Interviewer: The target is a DUF3572 family protein from Hyphomicrobiales: MPIKERPAERARADDIALQALTFLAGDAERIAGFLEATGLDPSGLRDAVKRADFGAGVLAYLLSDEPLLLVFCAHASVEPATVSRAHDLLSPPVDPDSVVRRAH

The starting binder is a nanobody, numbered sequentially along its chain: EVQLVESGGGLVQPGGSLRLSCAASGRSPGVLTMGWYRQAPGKGRELVAGIKTLSGKTGYADSVKGRFTISRDNAKNTLYLQMNSLRPEDTAVYYCAFSRTPSPRPPVSDVDYWGQGTLVTVSS

Backbone model:
Amino acid sequence: MPIKERPAERARADDIALQALTFLAGDAERIAGFLEATGLDPSGLRDAVKRADFGAGVLAYLLSDEPLLLVFCAHASVEPATVSRAHDLLSPPVDPDSVVRRAH
Amino acid sequence: EVQLVESGGGLVQPGGSLRLSCAASGRSPGVLTMGWYRQAPGKGRELVAGIKTLSGKTGYADSVKGRFTISRDNAKNTLYLQMNSLRPEDTAVYYCAFSRTPSPRPPVSDVDYWGQGTLVTVSS
């Protein structure tokens, strides 16, 4: 049972999300669009980056805007499917059984 | 493909309360806004309440402000609508909806995933 594979996949997904945030923050129009779309202000962004679900939110934003997603993919040398998988890995589970186990 | 299943609808007297739930199963990549819409008999579908997934900011139709509360359980990816002080004009089929648009009030044409609907009837 290679539990080690999940931490490595999660670490890669976290890295992709960090690259996505860096990509957005490197351009004034890109970061402004992200803040507007998500409803975060700059101080809210500082707090939000500390949350476990923030990376999934950054990737969800890119996945909602295909032209921007493709620019990011070219920048990061990744495929759109890789971004989609990273988003899935960082997202909270939707399976009620998974949530129940977490609640104990 | 995500499937959205609403529950909690029913018959209630004016002034009563209901709580709607929307259970999501499957994958919904790129969703930025979740919401409740309703359609009364013979009318178009209209936004009732929306919530942005990352910030948690909410918006309401004027007709329901102060009476309805949208909320979300991030751990379960479940969407709720608490409906208080119900009136006969609230009678409608209520739909859960997920949208990839960044708009806080997505028009119906911008909704990406719809639930099947749950009937709410407010009648003496």

Where do they meet?

Designer: Mostly on the target's helices and adjoining loops. The binder's CDR2 covers a largely hydrophobic patch: Leu54 rests on target Phe34, Thr38, Leu40, Phe54 and Gly57, while Lys52, Ser55 and Lys57 hydrogen-bond to the backbone of target Ala37, Thr38 and Gly39, respectively. CDR1 meets target Ala60, Ser64 and Asp88, and CDR3 reaches Ala37 and Leu63. All structures here are modeled, so every effect on binding is a prediction.

Interviewer: What happens when the binder's proline 102, in CDR3, goes to isoleucine?

Designer: Predicted binding is reduced. Pro102 lies against target Ala37, and with isoleucine no reliable pose emerges. Proline's ring may hold the loop in a useful shape.

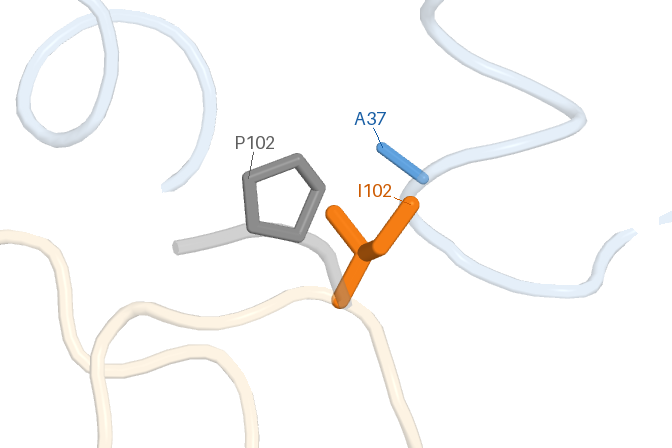
Proline 102 to isoleucine beside Ala37, with the old side chain gray, the new one orange and the target's residues blue. Dashes in these pictures mark polar contacts in a single prediction; the text counts only contacts that most of the models share.

Interviewer: And proline 102 to leucine?

Designer: The calculation disfavors it too, and the pose is again uncertain. Both replacements are hydrophobic, so an oily side chain alone seems insufficient against target Ala37.

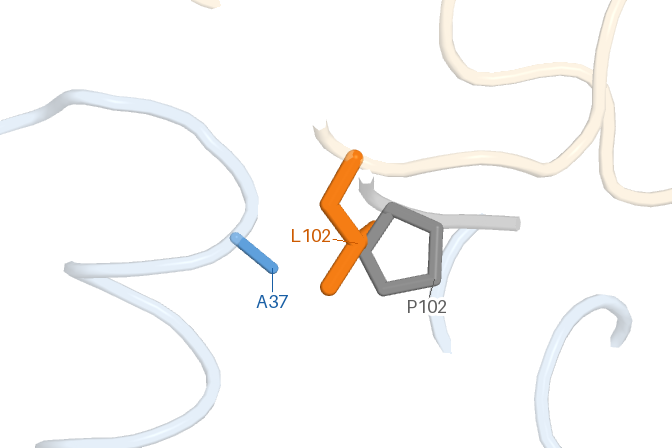
Proline 102 to leucine, beside target Ala37.

Interviewer: In CDR1, what about glycine 26 to leucine?

Designer: Predicted binding is essentially unchanged. Glycine only grazes target Val94, and leucine finds no lasting partner. The starting design stays.

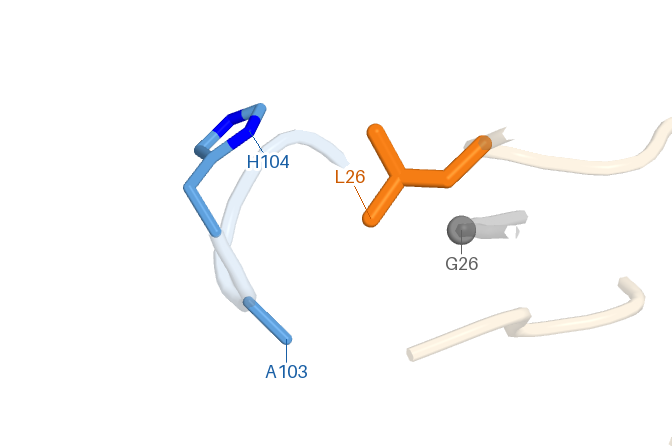
Glycine 26 to leucine, with target Ala103 and His104.

Interviewer: Leucine 32 to phenylalanine, in the same loop?

Designer: That is predicted to diminish binding. Leu32 fits against target Ala60 and Ser64, whereas the mutant has no dependable pose. A rigid ring may be too bulky against that helix.

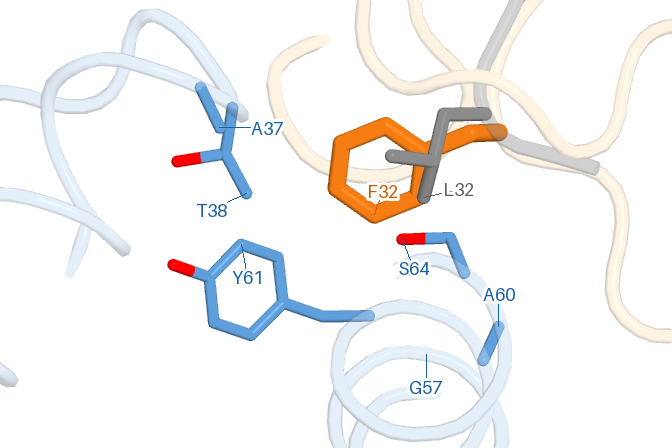
Leucine 32 to phenylalanine, near target Ala60, Tyr61 and Ser64.

Interviewer: How does arginine 100 to phenylalanine fare, in CDR3?

Designer: It is favored by the calculation and becomes the best design so far. Arginine's hydrogen bond to the backbone of target Leu63 gives way to ring packing on His87. The binder also shifts: its Gly30 backbone hydrogen-bonds to target His87 and Ser91, and its Leu32 trades target Ser64 for Gly57. The benefit may come from the whole rearrangement.

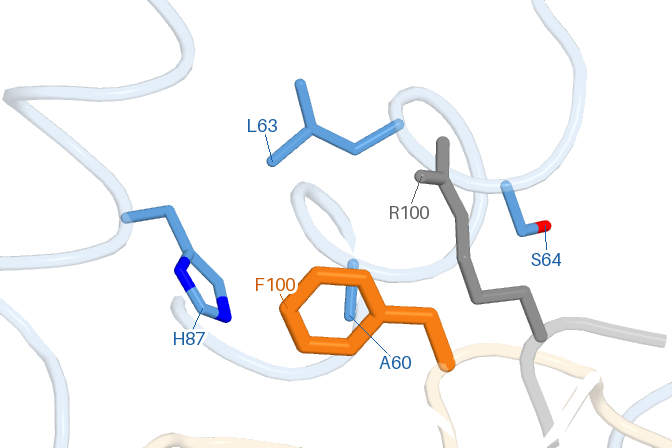
Arginine 100 to phenylalanine, near target Leu63, Ser64 and His87.

Interviewer: Keeping that, threonine 53 to isoleucine in CDR2?

Designer: Predicted binding falls sharply, with no trustworthy pose. Thr53 hydrogen-bonds to target Arg51 through its backbone, which isoleucine could also do, so the contacts don't explain the loss.

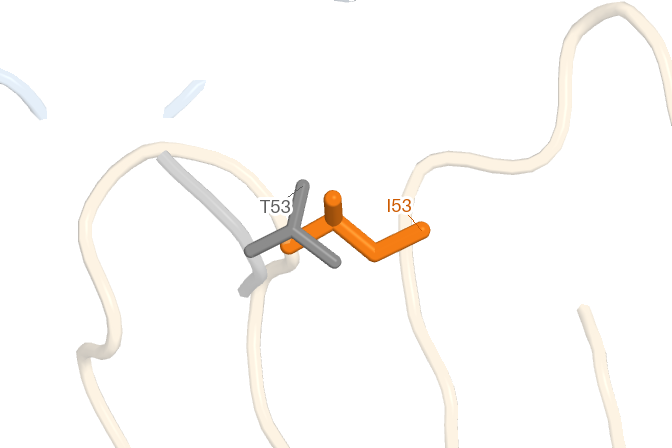
Threonine 53 to isoleucine, with no target residue close enough to draw.

Interviewer: Serine 28 to lysine, in CDR1?

Designer: The calculation disfavors it. Serine brushes the target loop from Ser91 to Val94, and lysine does much the same, minus Pro93. The added charge finds no partner, though such faint contacts explain little.

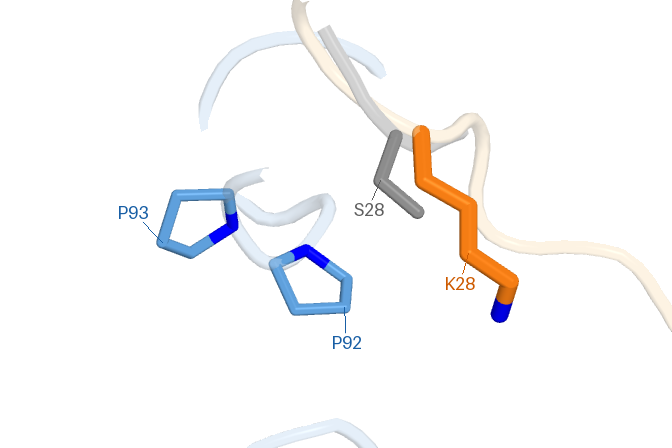
Serine 28 to lysine, beside target Pro92 and Pro93.

Interviewer: What about glycine 30 to alanine, with phenylalanine 100 back to arginine?

Designer: Predicted binding is improved, and this is now the best design so far. The pose moves again. Ala30 nestles against target Ala60, Leu63 and His87 in place of glycine's backbone hydrogen bonds, while Arg100 only skims Ser64. The binder's Leu32 returns from target Gly57 to Ser64. Its Leu54 gains contact with target Phe34 and takes over the backbone bond to Arg51 from Thr53.

Ala30 is now the only difference from the start, so the gain over that design belongs to it. Its methyl group probably fills a small hydrophobic gap.

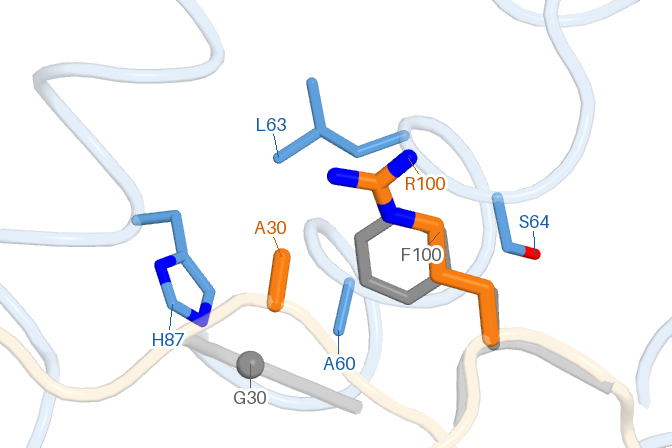
Glycine 30 to alanine and phenylalanine 100 to arginine near target Ala60, Leu63, Ser64 and His87, with the old binder laid onto the new pose.

Interviewer: From there, arginine 100 to asparagine?

Designer: It is predicted to diminish binding. Both side chains make only glancing contact with target Ser64, so the reason is unclear.

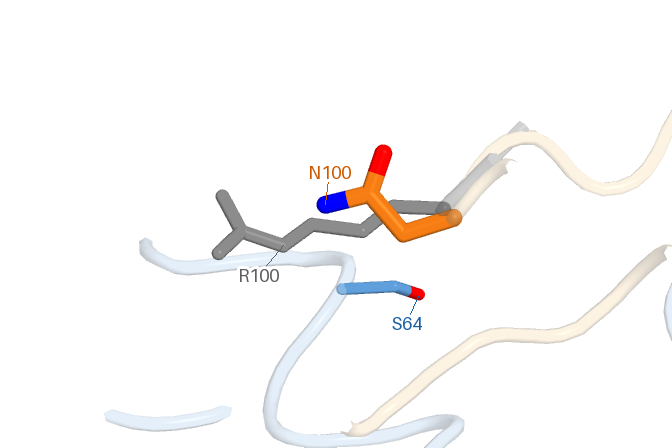
Arginine 100 to asparagine, beside target Ser64.

Interviewer: Arginine 27 to tyrosine in CDR1, plus lysine 57 to serine in CDR2?

Designer: The pair is strongly disfavored by the calculation and has no reliable pose. Arg27, although near the like-charged target Arg85, forms a salt bridge with Asp88 that tyrosine cannot make. Lys57 rests on target Gly39 and bonds to its backbone, which may be beyond serine's reach. Either mutation could be responsible.

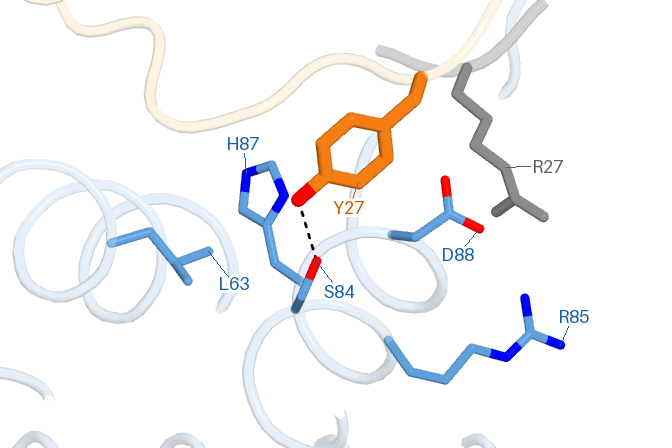
Arginine 27 to tyrosine, near target Arg85, His87 and Asp88.

Interviewer: Alanine 30 to isoleucine, with leucine 54 to glycine?

Designer: Predicted binding drops greatly, and the binder's placement becomes uncertain. Isoleucine may overfill alanine's space by target Ala60, Leu63 and His87, while glycine removes the side chain covering target Phe34, Thr38, Phe54 and Gly57. The two effects can't be separated.

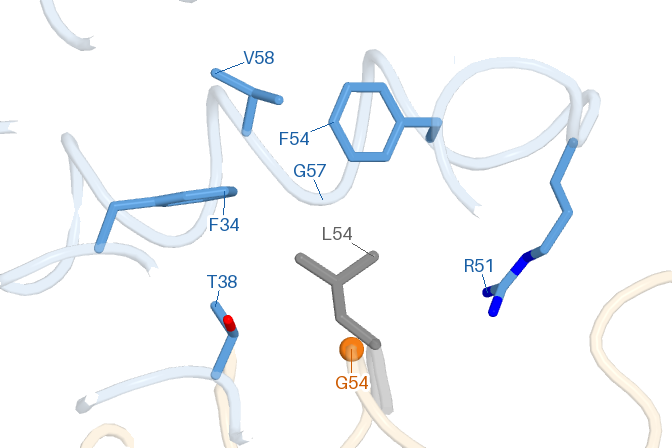
Leucine 54 to glycine near target Phe34, Thr38 and Phe54, with the mutant laid onto the earlier design's pose.

Interviewer: Leucine 54 to tyrosine, together with lysine 57 to threonine?

Designer: These are predicted to diminish binding severely, leaving no convincing pose. Tyrosine may be too large for leucine's hydrophobic patch, and threonine too short for lysine's bond to target Gly39.

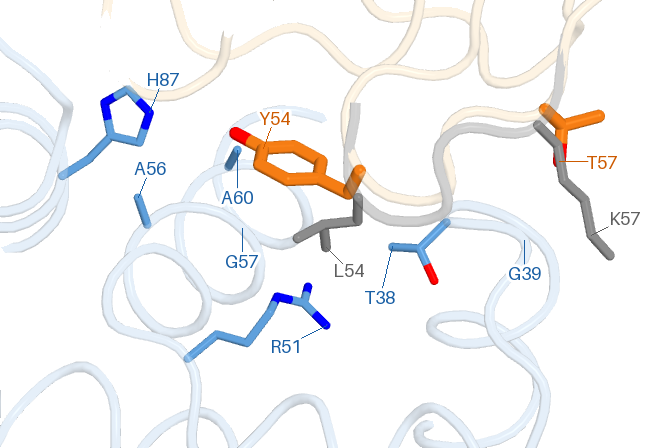
Leucine 54 to tyrosine and lysine 57 to threonine, near target Thr38, Gly39, Arg51 and Gly57.

Interviewer: Elsewhere in CDR2, lysine 52 to histidine?

Designer: Predicted binding is reduced. Lysine's hydrogen bond to the backbone of target Ala37 is replaced by packing on Thr38, and the binder's Asn77 picks up target Pro92. The ring may suit this spot less well than a flexible chain.

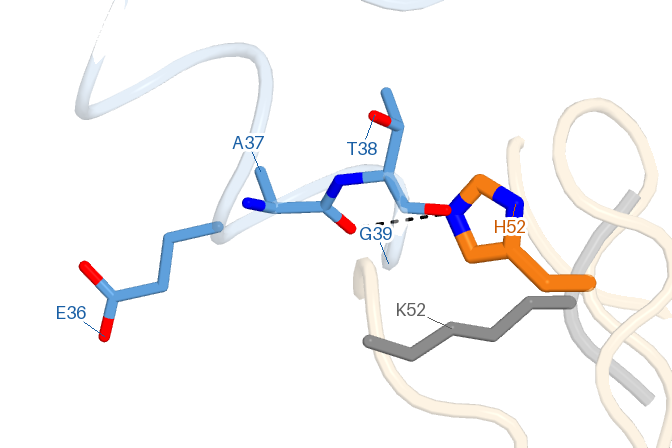
Lysine 52 to histidine, beside target Ala37, Thr38 and Gly39.

Interviewer: Serine 28 to threonine, with leucine 54 to isoleucine?

Designer: The calculation disfavors this mutant. Residue 28 still brushes target His87 and Ser91 but no longer Asp88. Ile54 keeps target Thr38, Gly57 and the backbone bond to Arg51, and adds Leu40, but loses Phe34 and Phe54. Losing those rings is a plausible cost, though threonine may contribute.

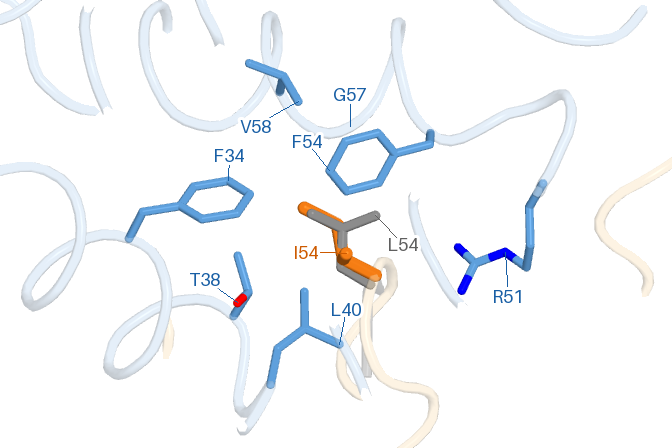
Leucine 54 to isoleucine, among target Phe34, Thr38, Leu40 and Phe54.

Interviewer: And leucine 54 to isoleucine with arginine 100 to glutamine?

Designer: Again predicted binding is reduced. Gln100 skims target Ser64 as arginine does. Ile54 adds target Leu40 and this time keeps Phe54, but still misses Phe34. Branching next to the backbone may limit its reach, although neither mutant tests it alone.

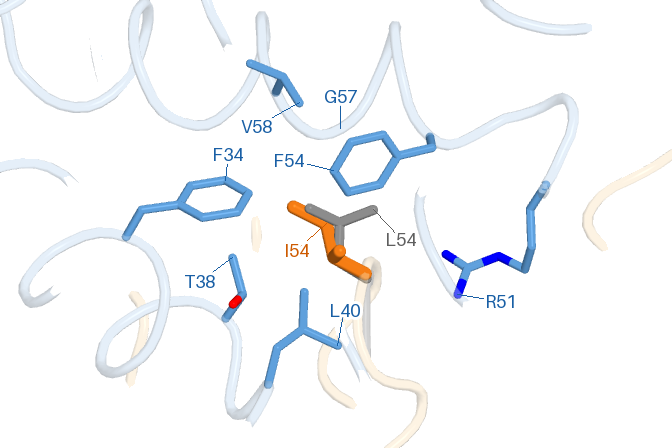
Leucine 54 to isoleucine, near target Phe34, Phe54 and Gly57.

Interviewer: Lysine 52 to leucine, with threonine 101 to serine in CDR3?

Designer: The pair is predicted to boost binding, and both mutations carry into the new best design so far. Leu52 gives up the hydrogen bond to target Ala37 and lightly touches Ala37, Thr38 and Gly39, so that bond is dispensable here. Residue 101 has no persistent target contact before or after. Removing a charge beside a hydrophobic patch might help, but neither mutation can be credited alone.

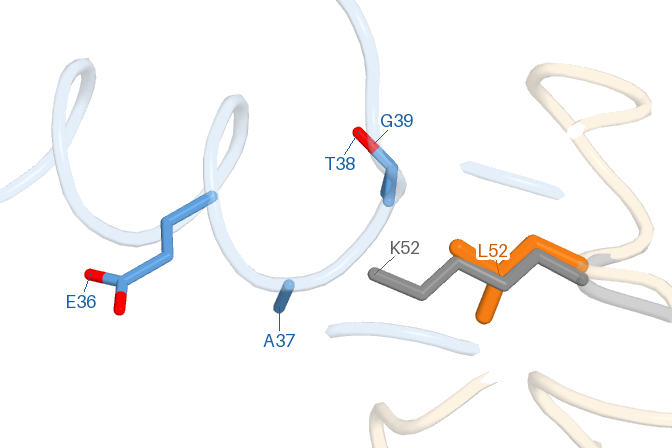
Lysine 52 to leucine, beside target Ala37, Thr38 and Gly39.

Interviewer: On that design, leucine 32 to phenylalanine plus serine 55 to asparagine?

Designer: The calculation strongly disfavors them and gives no dependable pose. Leu32 sits on target Ala60, Tyr61 and Ser64, where phenylalanine alone was already unfavorable. Ser55 bonds to the backbone of target Thr38 and lies against Gly39 and Leu40, a close fit that asparagine may also disturb.

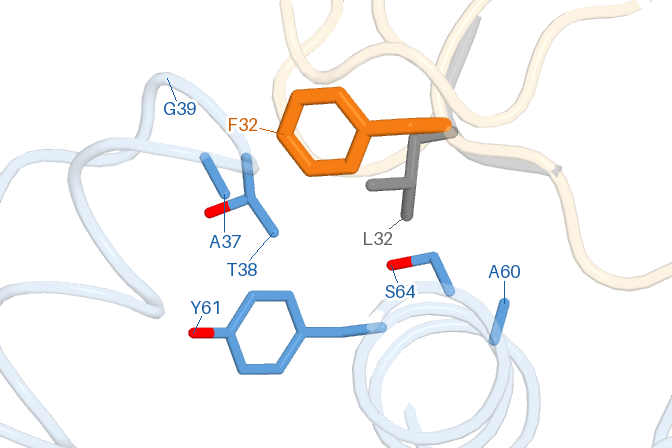
Leucine 32 to phenylalanine near target Ala60, Tyr61 and Ser64, with the mutant laid onto the earlier design's pose.

Interviewer: What does threonine 53 to isoleucine do in this background?

Designer: Here predicted binding is improved, making this the best design so far. The backbone bond to target Arg51, present again at residue 53, survives, and the binder's Lys76 loses contact with target Asp95. Neither explains the gain. The same mutation was strongly disfavored before positions 30, 52, 100 and 101 changed, so its effect evidently depends on context.

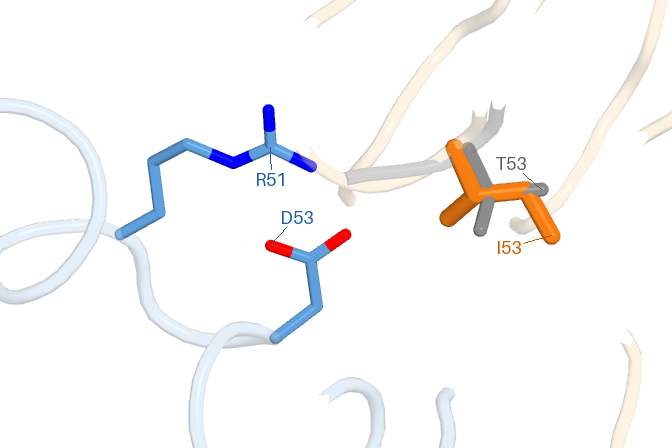
Threonine 53 to isoleucine, near target Arg51 and Asp53.

Interviewer: Leucine 54 to valine, with lysine 57 to threonine?

Designer: This is disfavored by the calculation. Val54 loses target Phe34 while keeping leucine's other contacts, and Thr57 only grazes target Gly39, without the hydrogen bond. The binder's Arg72 also leaves the like-charged target Arg51, but any relief seems too small to offset the shorter side chains.

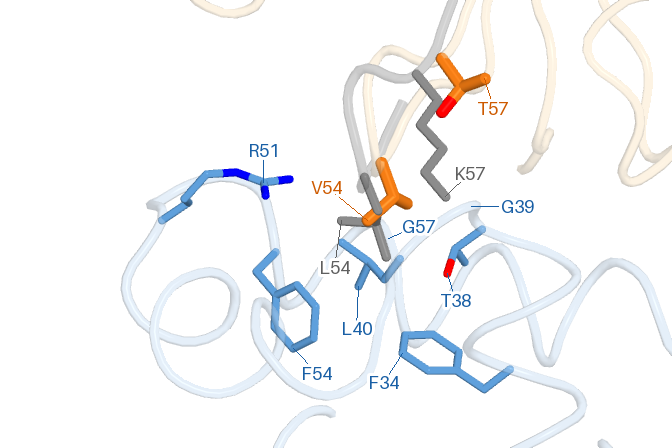
Leucine 54 to valine and lysine 57 to threonine, near target Phe34, Thr38, Gly39 and Leu40.

Interviewer: Which design is best overall?

Designer: The one carrying glycine 30 to alanine, lysine 52 to leucine, threonine 53 to isoleucine and threonine 101 to serine. Its predicted binding is far better than the start's, and its interface is modeled with confidence.

Its sequence is: EVQLVESGGGLVQPGGSLRLSCAASGRSPAVLTMGWYRQAPGKGRELVAGILILSGKTGYADSVKGRFTISRDNAKNTLYLQMNSLRPEDTAVYYCAFSRSPSPRPPVSDVDYWGQGTLVTVSS

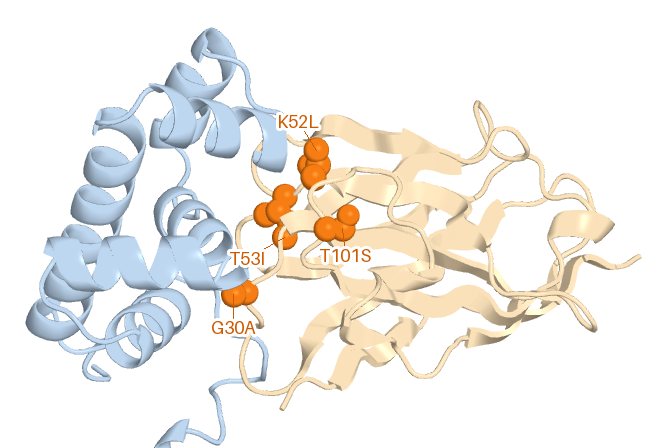
The whole final complex, with the target pale blue, the binder pale orange and the side chains that differ from the start as orange spheres.

Interviewer: So what does this target want from a binder?

Designer: The predictions favor closely fitting aliphatic side chains: Leu54 on the target patch around Phe34 and Phe54, Leu32 on target Ala60, Tyr61 and Ser64, and a small Ala30 against target Ala60, Leu63 and His87. Pro102 is preferred against target Ala37.

Around these, the favored design places Ser55 and Lys57 to hydrogen-bond with the backbone of target Thr38 and Gly39. It keeps Arg27 by target Asp88 and Arg100 by Ser64, while framework Arg72 forms a salt bridge with target Asp53 and Ala24 rests on Val94. Leu52 and Ser101 are supported as a pair, and Ile53 only in the later background.

The predictions argue against phenylalanine at 32, histidine at 52, lysine at 28, asparagine at 100, and leucine or isoleucine at 102. Every mutant replacing Leu54 or Lys57 is also disfavored, though each carries a second mutation.